Client: The target is a fungal inhibitor I9 domain-containing protein: MSAKTGSYIVVFKPDTPDHVIEKAAKDVEASGGKIGHRYDSTMKGFSATVPDQVITTFQAHENLDYIEADGEVTAYAKSVGIGK

The starting nanobody, numbered sequentially, is: EVQLLESGGGLVQAGDSLRLSCAASGRTSGIPLMGWFRQAPGKEREFVAAIRRRGGRTYYADSVKGRFTISRDNAKNTVYLQMNSLKPEDTAIYYCAAAKIVIDYLVTETSLYDYWGQGTQVTVSS

Predicted structure:
Amino acid sequence: MSAKTGSYIVVFKPDTPDHVIEKAAKDVEASGGKIGHRYDSTMKGFSATVPDQVITTFQAHENLDYIEADGEVTAYAKSVGIGK
Amino acid sequence: EVQLLESGGGLVQAGDSLRLSCAASGRTSGIPLMGWFRQAPGKEREFVAAIRRRGGRTYYADSVKGRFTISRDNAKNTVYLQMNSLKPEDTAIYYCAAAKIVIDYLVTETSLYDYWGQGTQVTVSS
């Protein structure tokens, strides 16, 4: 049985190079996830729908700032001009 | 990167109250989840309570629900655990913890938490 999937906003530290974020997004896709939005001006990161166990692998990522889930985080991101 | 410092532990009588504090310092702006675990002698570390940075959602272990209240002061980067109606079985070392990743059904799992304090002893005598 596959792991439970969820929708997440993955945020990287402000000084993270774009190619690191691009690789992270590709790794999510290679692991069976689906990228929703990519952010590039106020917040470095992307949204994704992905198995929860793939999200937990980001715990060791040195450039990770934080990951939050559910629609409340997405609505907050929209209110501060992040993501479309 | 993130340091957590607990305070407020001590020796009290059954029925008393205590308030624990956990001050976070360092790179605290991105931490979405902070909480408390406890470890009694001879037992594994167990979840007590947690609170999300945004939205303020709280989580409690059944054994403390209604007696303990977790809260936060964003200006001070501090999380509090108000412990009322204390019982001898609440005796433990209480650890503050913080996580970079919030997955609701994993908030009780120690492996979710990236940063840990040194612990503060709470002893409740009968």

Consultant: Every structure and binding outcome here comes from computation rather than measurement.

Client: The binder's K100, in CDR3, makes a backbone-to-backbone hydrogen bond with the target's I67. Does K100R impair binding?

Consultant: No, it improves predicted binding, and this variant becomes the template. Arginine keeps that bond and adds one to the backbone of target Q59. Its longer reach and extra hydrogen-bond donors probably make that possible.

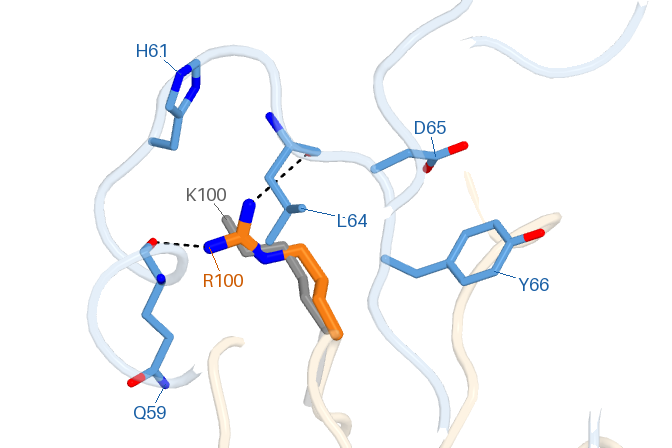
K100R near target Q59, H61, L64, D65 and Y66, with the old side chain gray, the new one orange and target residues blue. In every panel, a dashed line is a polar contact in that particular model; the description keeps to bonds found in a majority of the models.

Client: L112, also in CDR3, hydrogen-bonds through its backbone to target Q59. Does L112D compromise recognition?

Consultant: Yes, predicted recognition is badly compromised. Aspartate makes no lasting contact. Binder S111 also loses its bond to target Q59, and binder I101 leaves target F58, although binder R53 gains a salt bridge with target E68. Leucine may help hold the loop in shape.

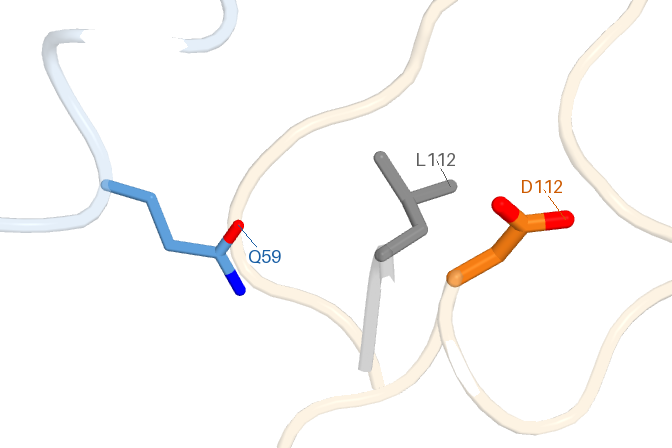
L112D beside target Q59.

Client: Its neighbor S111 also bonds to target Q59 through the backbone. What is your verdict on S111T: tighter, looser or the same?

Consultant: About the same in the predictions, so serine stays. Threonine keeps the bond, which presumably depends little on an extra side-chain methyl group.

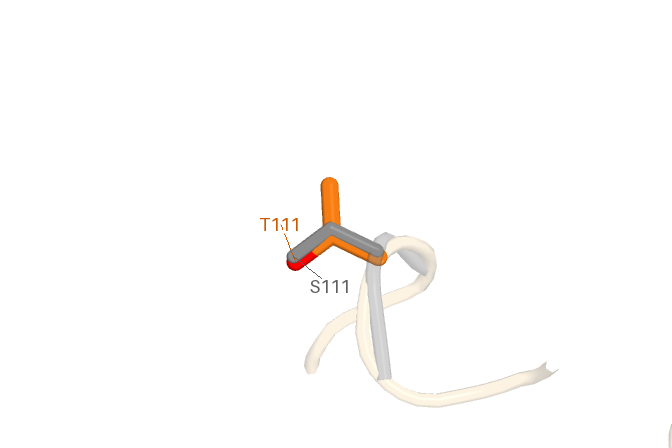
S111T, with no target residue close enough to be drawn.

Client: L106, in CDR3, only grazes T56 on a target helix. Would you expect L106P to help the binder engage?

Consultant: No, it should hinder engagement severely. No reliable bound arrangement emerges. Losing so faint a contact hardly explains that; more likely, proline's rigid ring and missing backbone NH distort the loop.

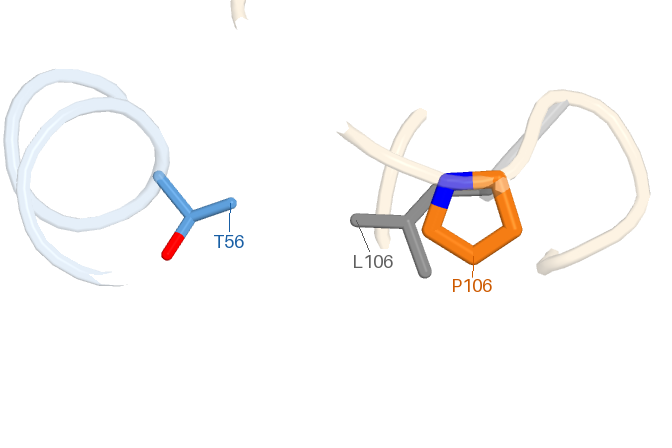
L106P near target T56, with the variant laid onto the template's pose.

Client: The binder's Y105 rests against target K4 and D52, and hydrogen-bonds to D52. Does Y105P impair binding?

Consultant: Yes, predicted binding is impaired. Proline merely brushes D52. It cannot donate a hydrogen bond to that carboxylate, and it may also constrain the loop.

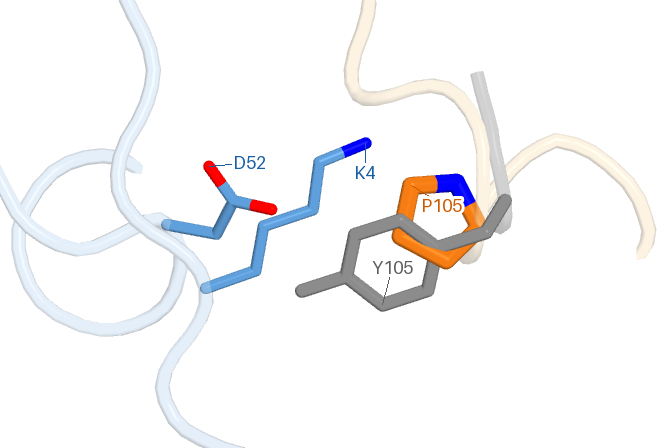
Y105P near target K4 and D52.

Client: The template's R100 bonds to the backbones of target Q59 and I67. Does R100V compromise recognition?

Consultant: Yes, modelled recognition is compromised. Valine keeps the I67 bond and lies against target Y66, but loses Q59. Binder R27 and S29 gain hydrogen bonds to target D65, and binder R52 gains one to target A69, yet these apparently cannot replace arginine's contribution.

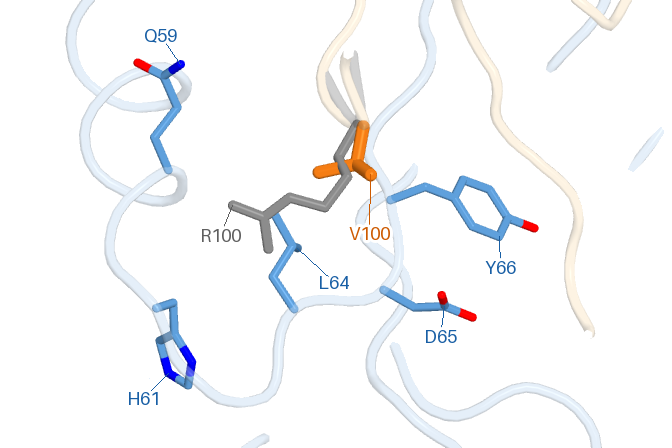
R100V near target Q59, H61, L64, D65 and Y66.

Client: In CDR2, R52 lies against target E72 and forms a salt bridge with it. Is R52Y tighter, looser or the same?

Consultant: Predicted binding is about the same, and arginine stays. Tyrosine scarcely reaches E72, while binder E1 picks up a salt bridge with target K13. Either that compensates or the E72 bridge is worth little in this template.

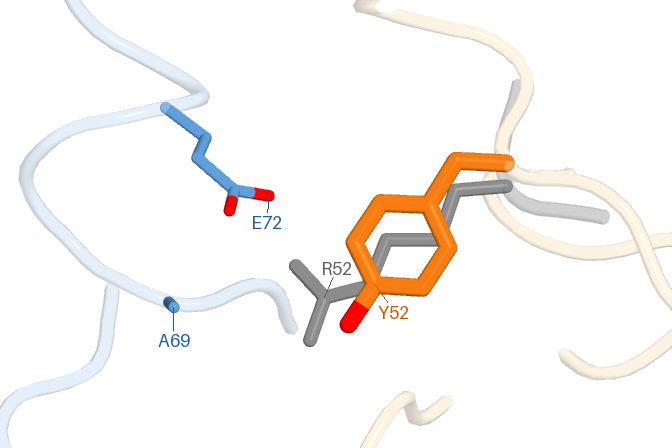
R52Y near target A69 and E72.

Client: S29, in CDR1, has no persistent contact, and L106 grazes target T56. Would you expect S29F+L106F to help?

Consultant: No, the pair should hinder engagement. F29 only brushes target D65. F106 settles against target T56, but binder Y105 loses both its packing and its hydrogen bond with target D52. Adjacent aromatic rings may crowd each other, though either mutation could be responsible.

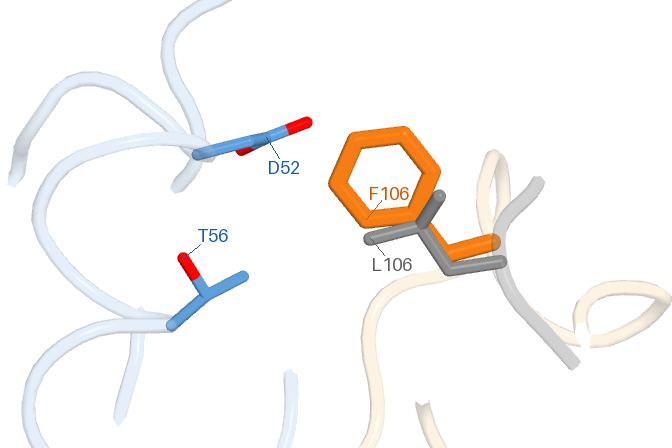
The L106F mutation of this pair, near target D52 and T56.

Client: Y105 contacts target K4 and bonds to D52, with L106 just reaching target T56. Does Y105S+L106F impair binding?

Consultant: No, it improves predicted binding, and both mutations enter the template. Serine keeps a hydrogen bond to D52, while phenylalanine lies across target D52, Q53 and T56. A small hydroxyl side chain may satisfy the carboxylate while leaving room for its neighbor, but this variant alone cannot divide the credit.

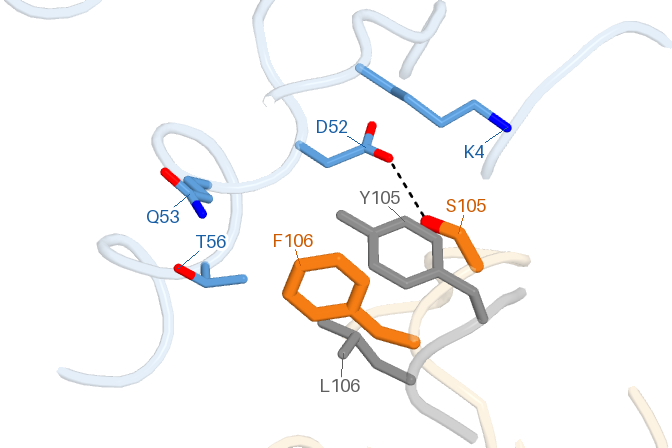
Y105S+L106F near target K4, D52, Q53 and T56.

Client: I101, in CDR3, nestles among target F58, Q59, L64 and I67. Does I101Y compromise recognition?

Consultant: Yes, severely in the predictions, which yield no dependable pose. That largely hydrophobic pocket seems sized for isoleucine, and tyrosine probably brings too much bulk, along with a hydroxyl that is costly to bury.

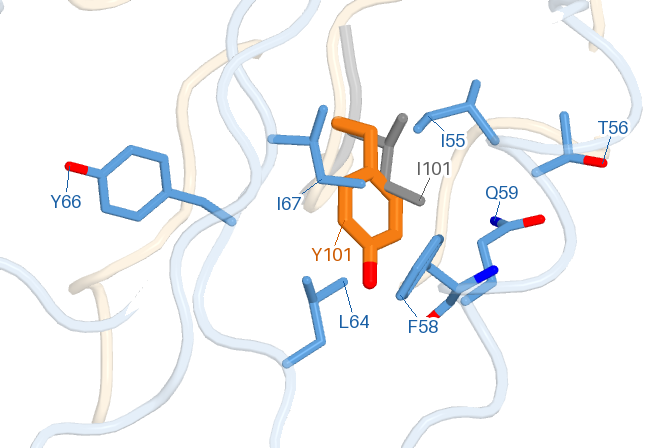
I101Y laid onto the template's pose, among target I55, T56, F58, Q59, L64, Y66 and I67.

Client: Binder R52 now forms a salt bridge with target E68 and bonds to the backbone of A69. Binder D104 sits near the like-charged target D70. What is the verdict on R52Y+D104L?

Consultant: Much looser, as modelled. Tyrosine hydrogen-bonds to E68 and rests on target E72, while leucine finds no stable contact. Losing a positive charge beside this acidic patch could be costly, but the pair does not separate the two effects.

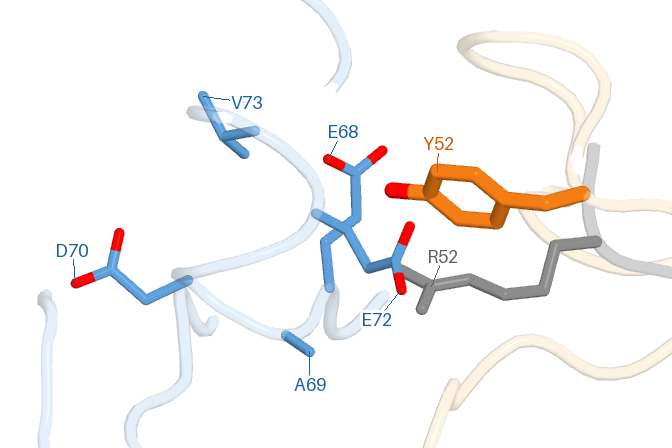
The R52Y mutation of this pair, near target E68, A69, D70, E72 and V73.

Client: Binder R100 still bonds to the backbones of target Q59 and I67. Would you expect R100F to help?

Consultant: No, it should hinder engagement greatly. Like valine, phenylalanine keeps the I67 bond and leans on target Y66 but gives up Q59. A new salt bridge from binder R53 to target E68 does not rescue it. Hydrophobic contact seems a poor substitute for arginine's polar reach.

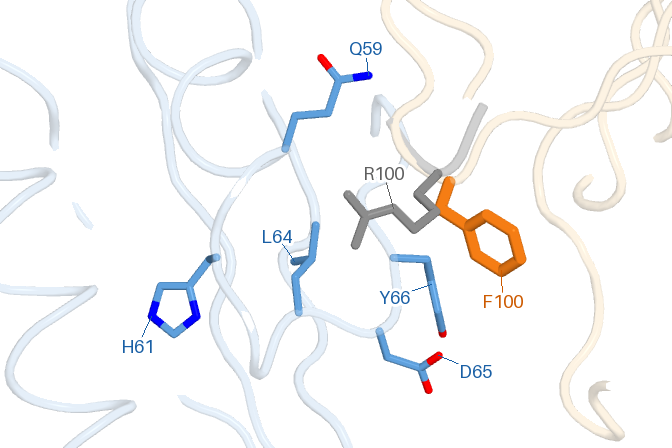
R100F near target Q59, H61, L64, D65 and Y66.

Client: Take D104L alone, changing the CDR3 aspartate near target D70. Does it impair binding?

Consultant: Yes, predicted binding is impaired, although the like-charge pairing disappears and leucine rests against D70. The contacts do not explain this well. Aspartate may support the loop's shape, or leucine may suit these polar surroundings poorly.

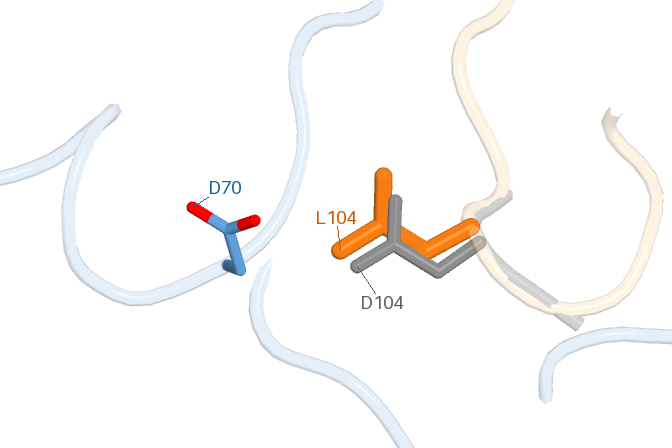
D104L beside target D70.

Client: The template's F106 covers target D52, Q53 and T56. Does reverting it with F106L compromise recognition?

Consultant: No, predicted recognition is essentially unaffected, and the template keeps phenylalanine. Leucine only skims target M1 and T56, so the ring's extra contacts appear dispensable. That suggests Y105S supplies most of the earlier pair's gain.

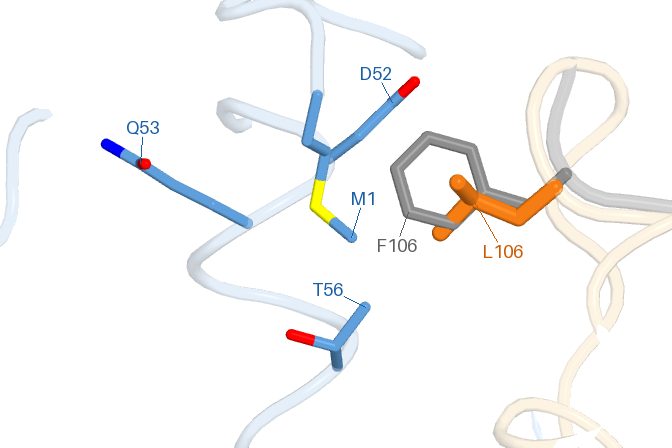
F106L near target M1, D52, Q53 and T56.

Client: G55, in the binder's CDR2, makes only glancing contact with target E72. Is G55Q tighter, looser or the same?

Consultant: Tighter in the predictions, so G55Q joins the template. Glutamine hydrogen-bonds to target E68. Its amide probably helps by offering a donor to the acidic patch where glycine has no side chain at all.

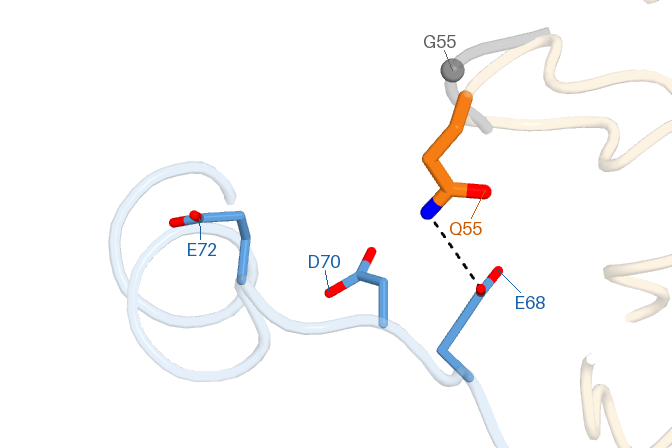
G55Q near target E68, D70 and E72.

Client: Next door, binder R54 lies against target Y66 and Y76 and forms a salt bridge with E68. Would you expect R54P to help?

Consultant: No, it should hinder engagement greatly, and the binder shifts its pose. Proline touches target M43, Y66 and E68, but the salt bridge and the Y76 contact are gone. Arginine probably suits this spot because it can both lie along aromatic rings and pair with a carboxylate. Proline may also bend CDR2.

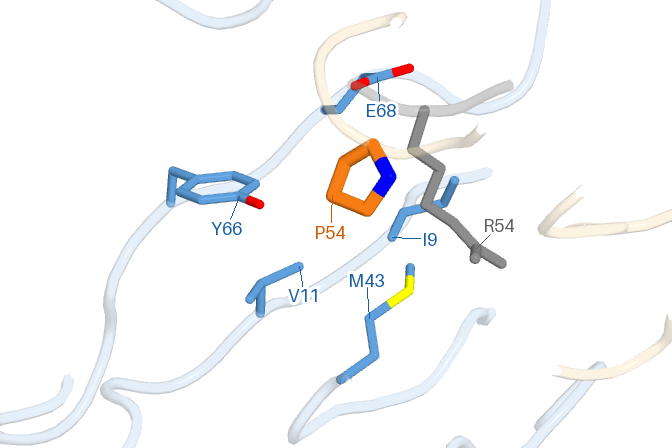
R54P near target I9, V11, M43, Y66 and E68, with the old binder laid onto the new pose.

Client: R27, in CDR1, is near the like-charged target K13, and L112 has its backbone bond to target Q59. Does R27I+L112Q impair binding?

Consultant: Yes, predicted binding is heavily impaired. Isoleucine makes no regular contact, glutamine keeps the Q59 bond, and binder V102 comes away from target A69. These small changes do not account for so large a drop, and neither mutation can be blamed alone.

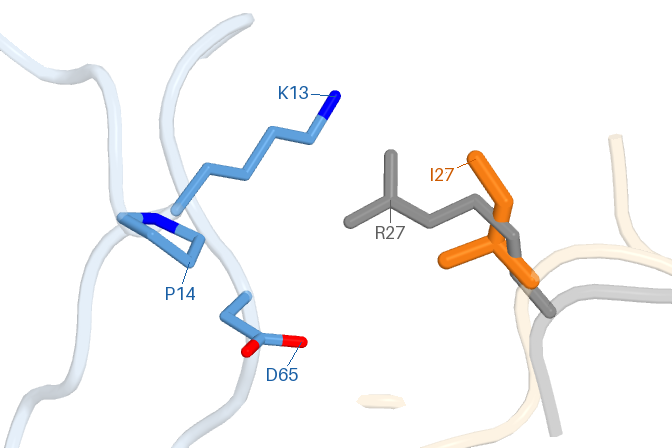
The R27I mutation of this pair, near target K13, P14 and D65.

Client: In the current template, R52 forms salt bridges with both target E68 and D70, and bonds to the backbone of A69. Does R52Y compromise recognition here?

Consultant: Yes, this time modelled recognition is compromised. Tyrosine holds no lasting contact, and binder V102 leaves target A69, though binder R57 gains a salt bridge with target E72. Arginine has more partners here than when the same mutation was neutral, which probably makes it harder to replace.

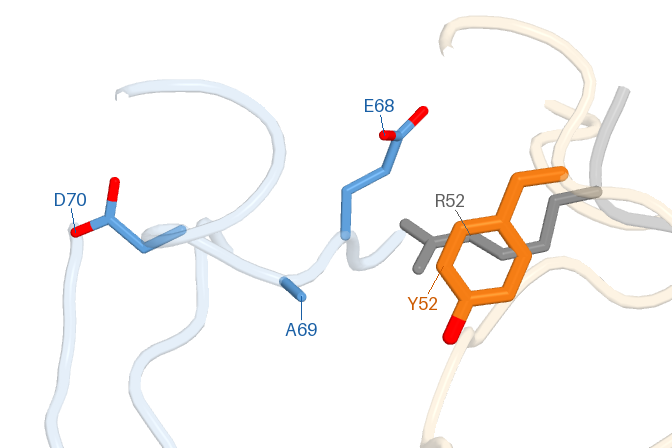
R52Y near target E68, A69 and D70.

Client: What is your verdict on L112Y, at the leucine whose backbone bonds to target Q59?

Consultant: Looser, by prediction. Tyrosine reaches target T56, but the Q59 bond is lost, as is binder V102's contact with target A69. Every variant replacing this leucine fares worse, even one that keeps the bond, so its side chain may help position CDR3.

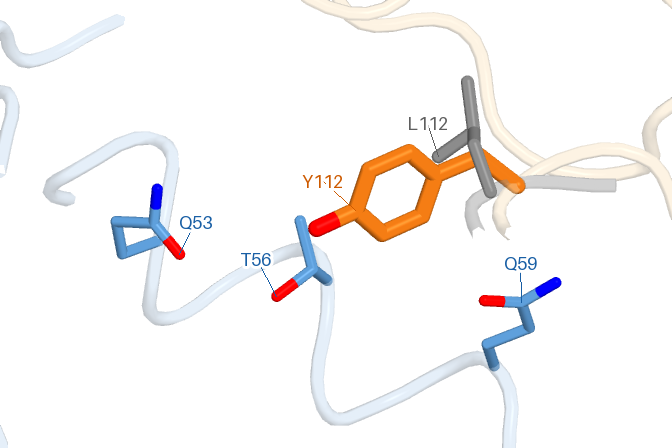
L112Y near target Q53, T56 and Q59.

Client: Which design comes out best overall?

Consultant: The template carrying G55Q+K100R+Y105S+L106F. Its predicted binding is far better than the starting design's, and its interface is modelled with confidence.

Its sequence is: EVQLLESGGGLVQAGDSLRLSCAASGRTSGIPLMGWFRQAPGKEREFVAAIRRRQGRTYYADSVKGRFTISRDNAKNTVYLQMNSLKPEDTAIYYCAAARIVIDSFVTETSLYDYWGQGTQVTVSS

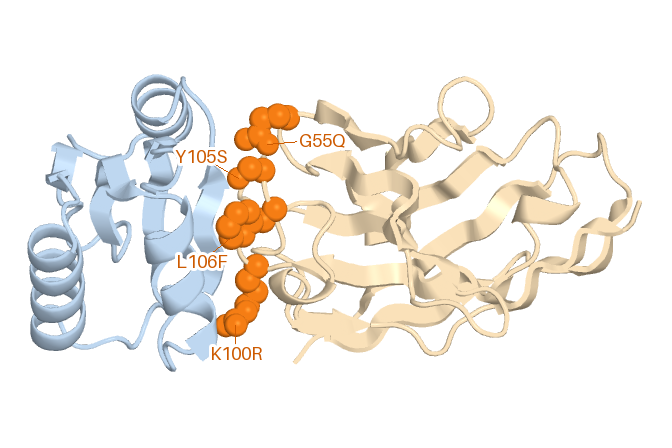
The whole final complex, with the target pale blue, the binder pale orange and side chains that differ from the start as orange spheres.

Client: What does this target want from a binder?

Consultant: The predictions favor a CDR3 that pairs its backbone with the target's strand at I67, through binder positions 100 and 102. Arginine is preferred at 100, where it also reaches target Q59. Binder I101 fills the hydrophobic pocket by target F58, L64 and I67, while binder I103, which no variant changes, rests on target Y8, D52, I55 and T56.

Along the target's helix, the predictions favor a small hydrogen-bond donor at binder 105 for target D52, with either leucine or phenylalanine at 106. Binder 111, 112 and 114 hydrogen-bond to target Q59. Serine and threonine both serve at 111, but L112 is best kept.

In CDR2, they favor positive charges and hydrogen-bond donors facing target E68 and D70: arginine at 52 and 54, and glutamine at 55.

They disfavor proline at binder 54, 105 and 106, hydrophobic replacements at 100, tyrosine at 101, and leucine in place of D104, even though that aspartate sits near another negative charge.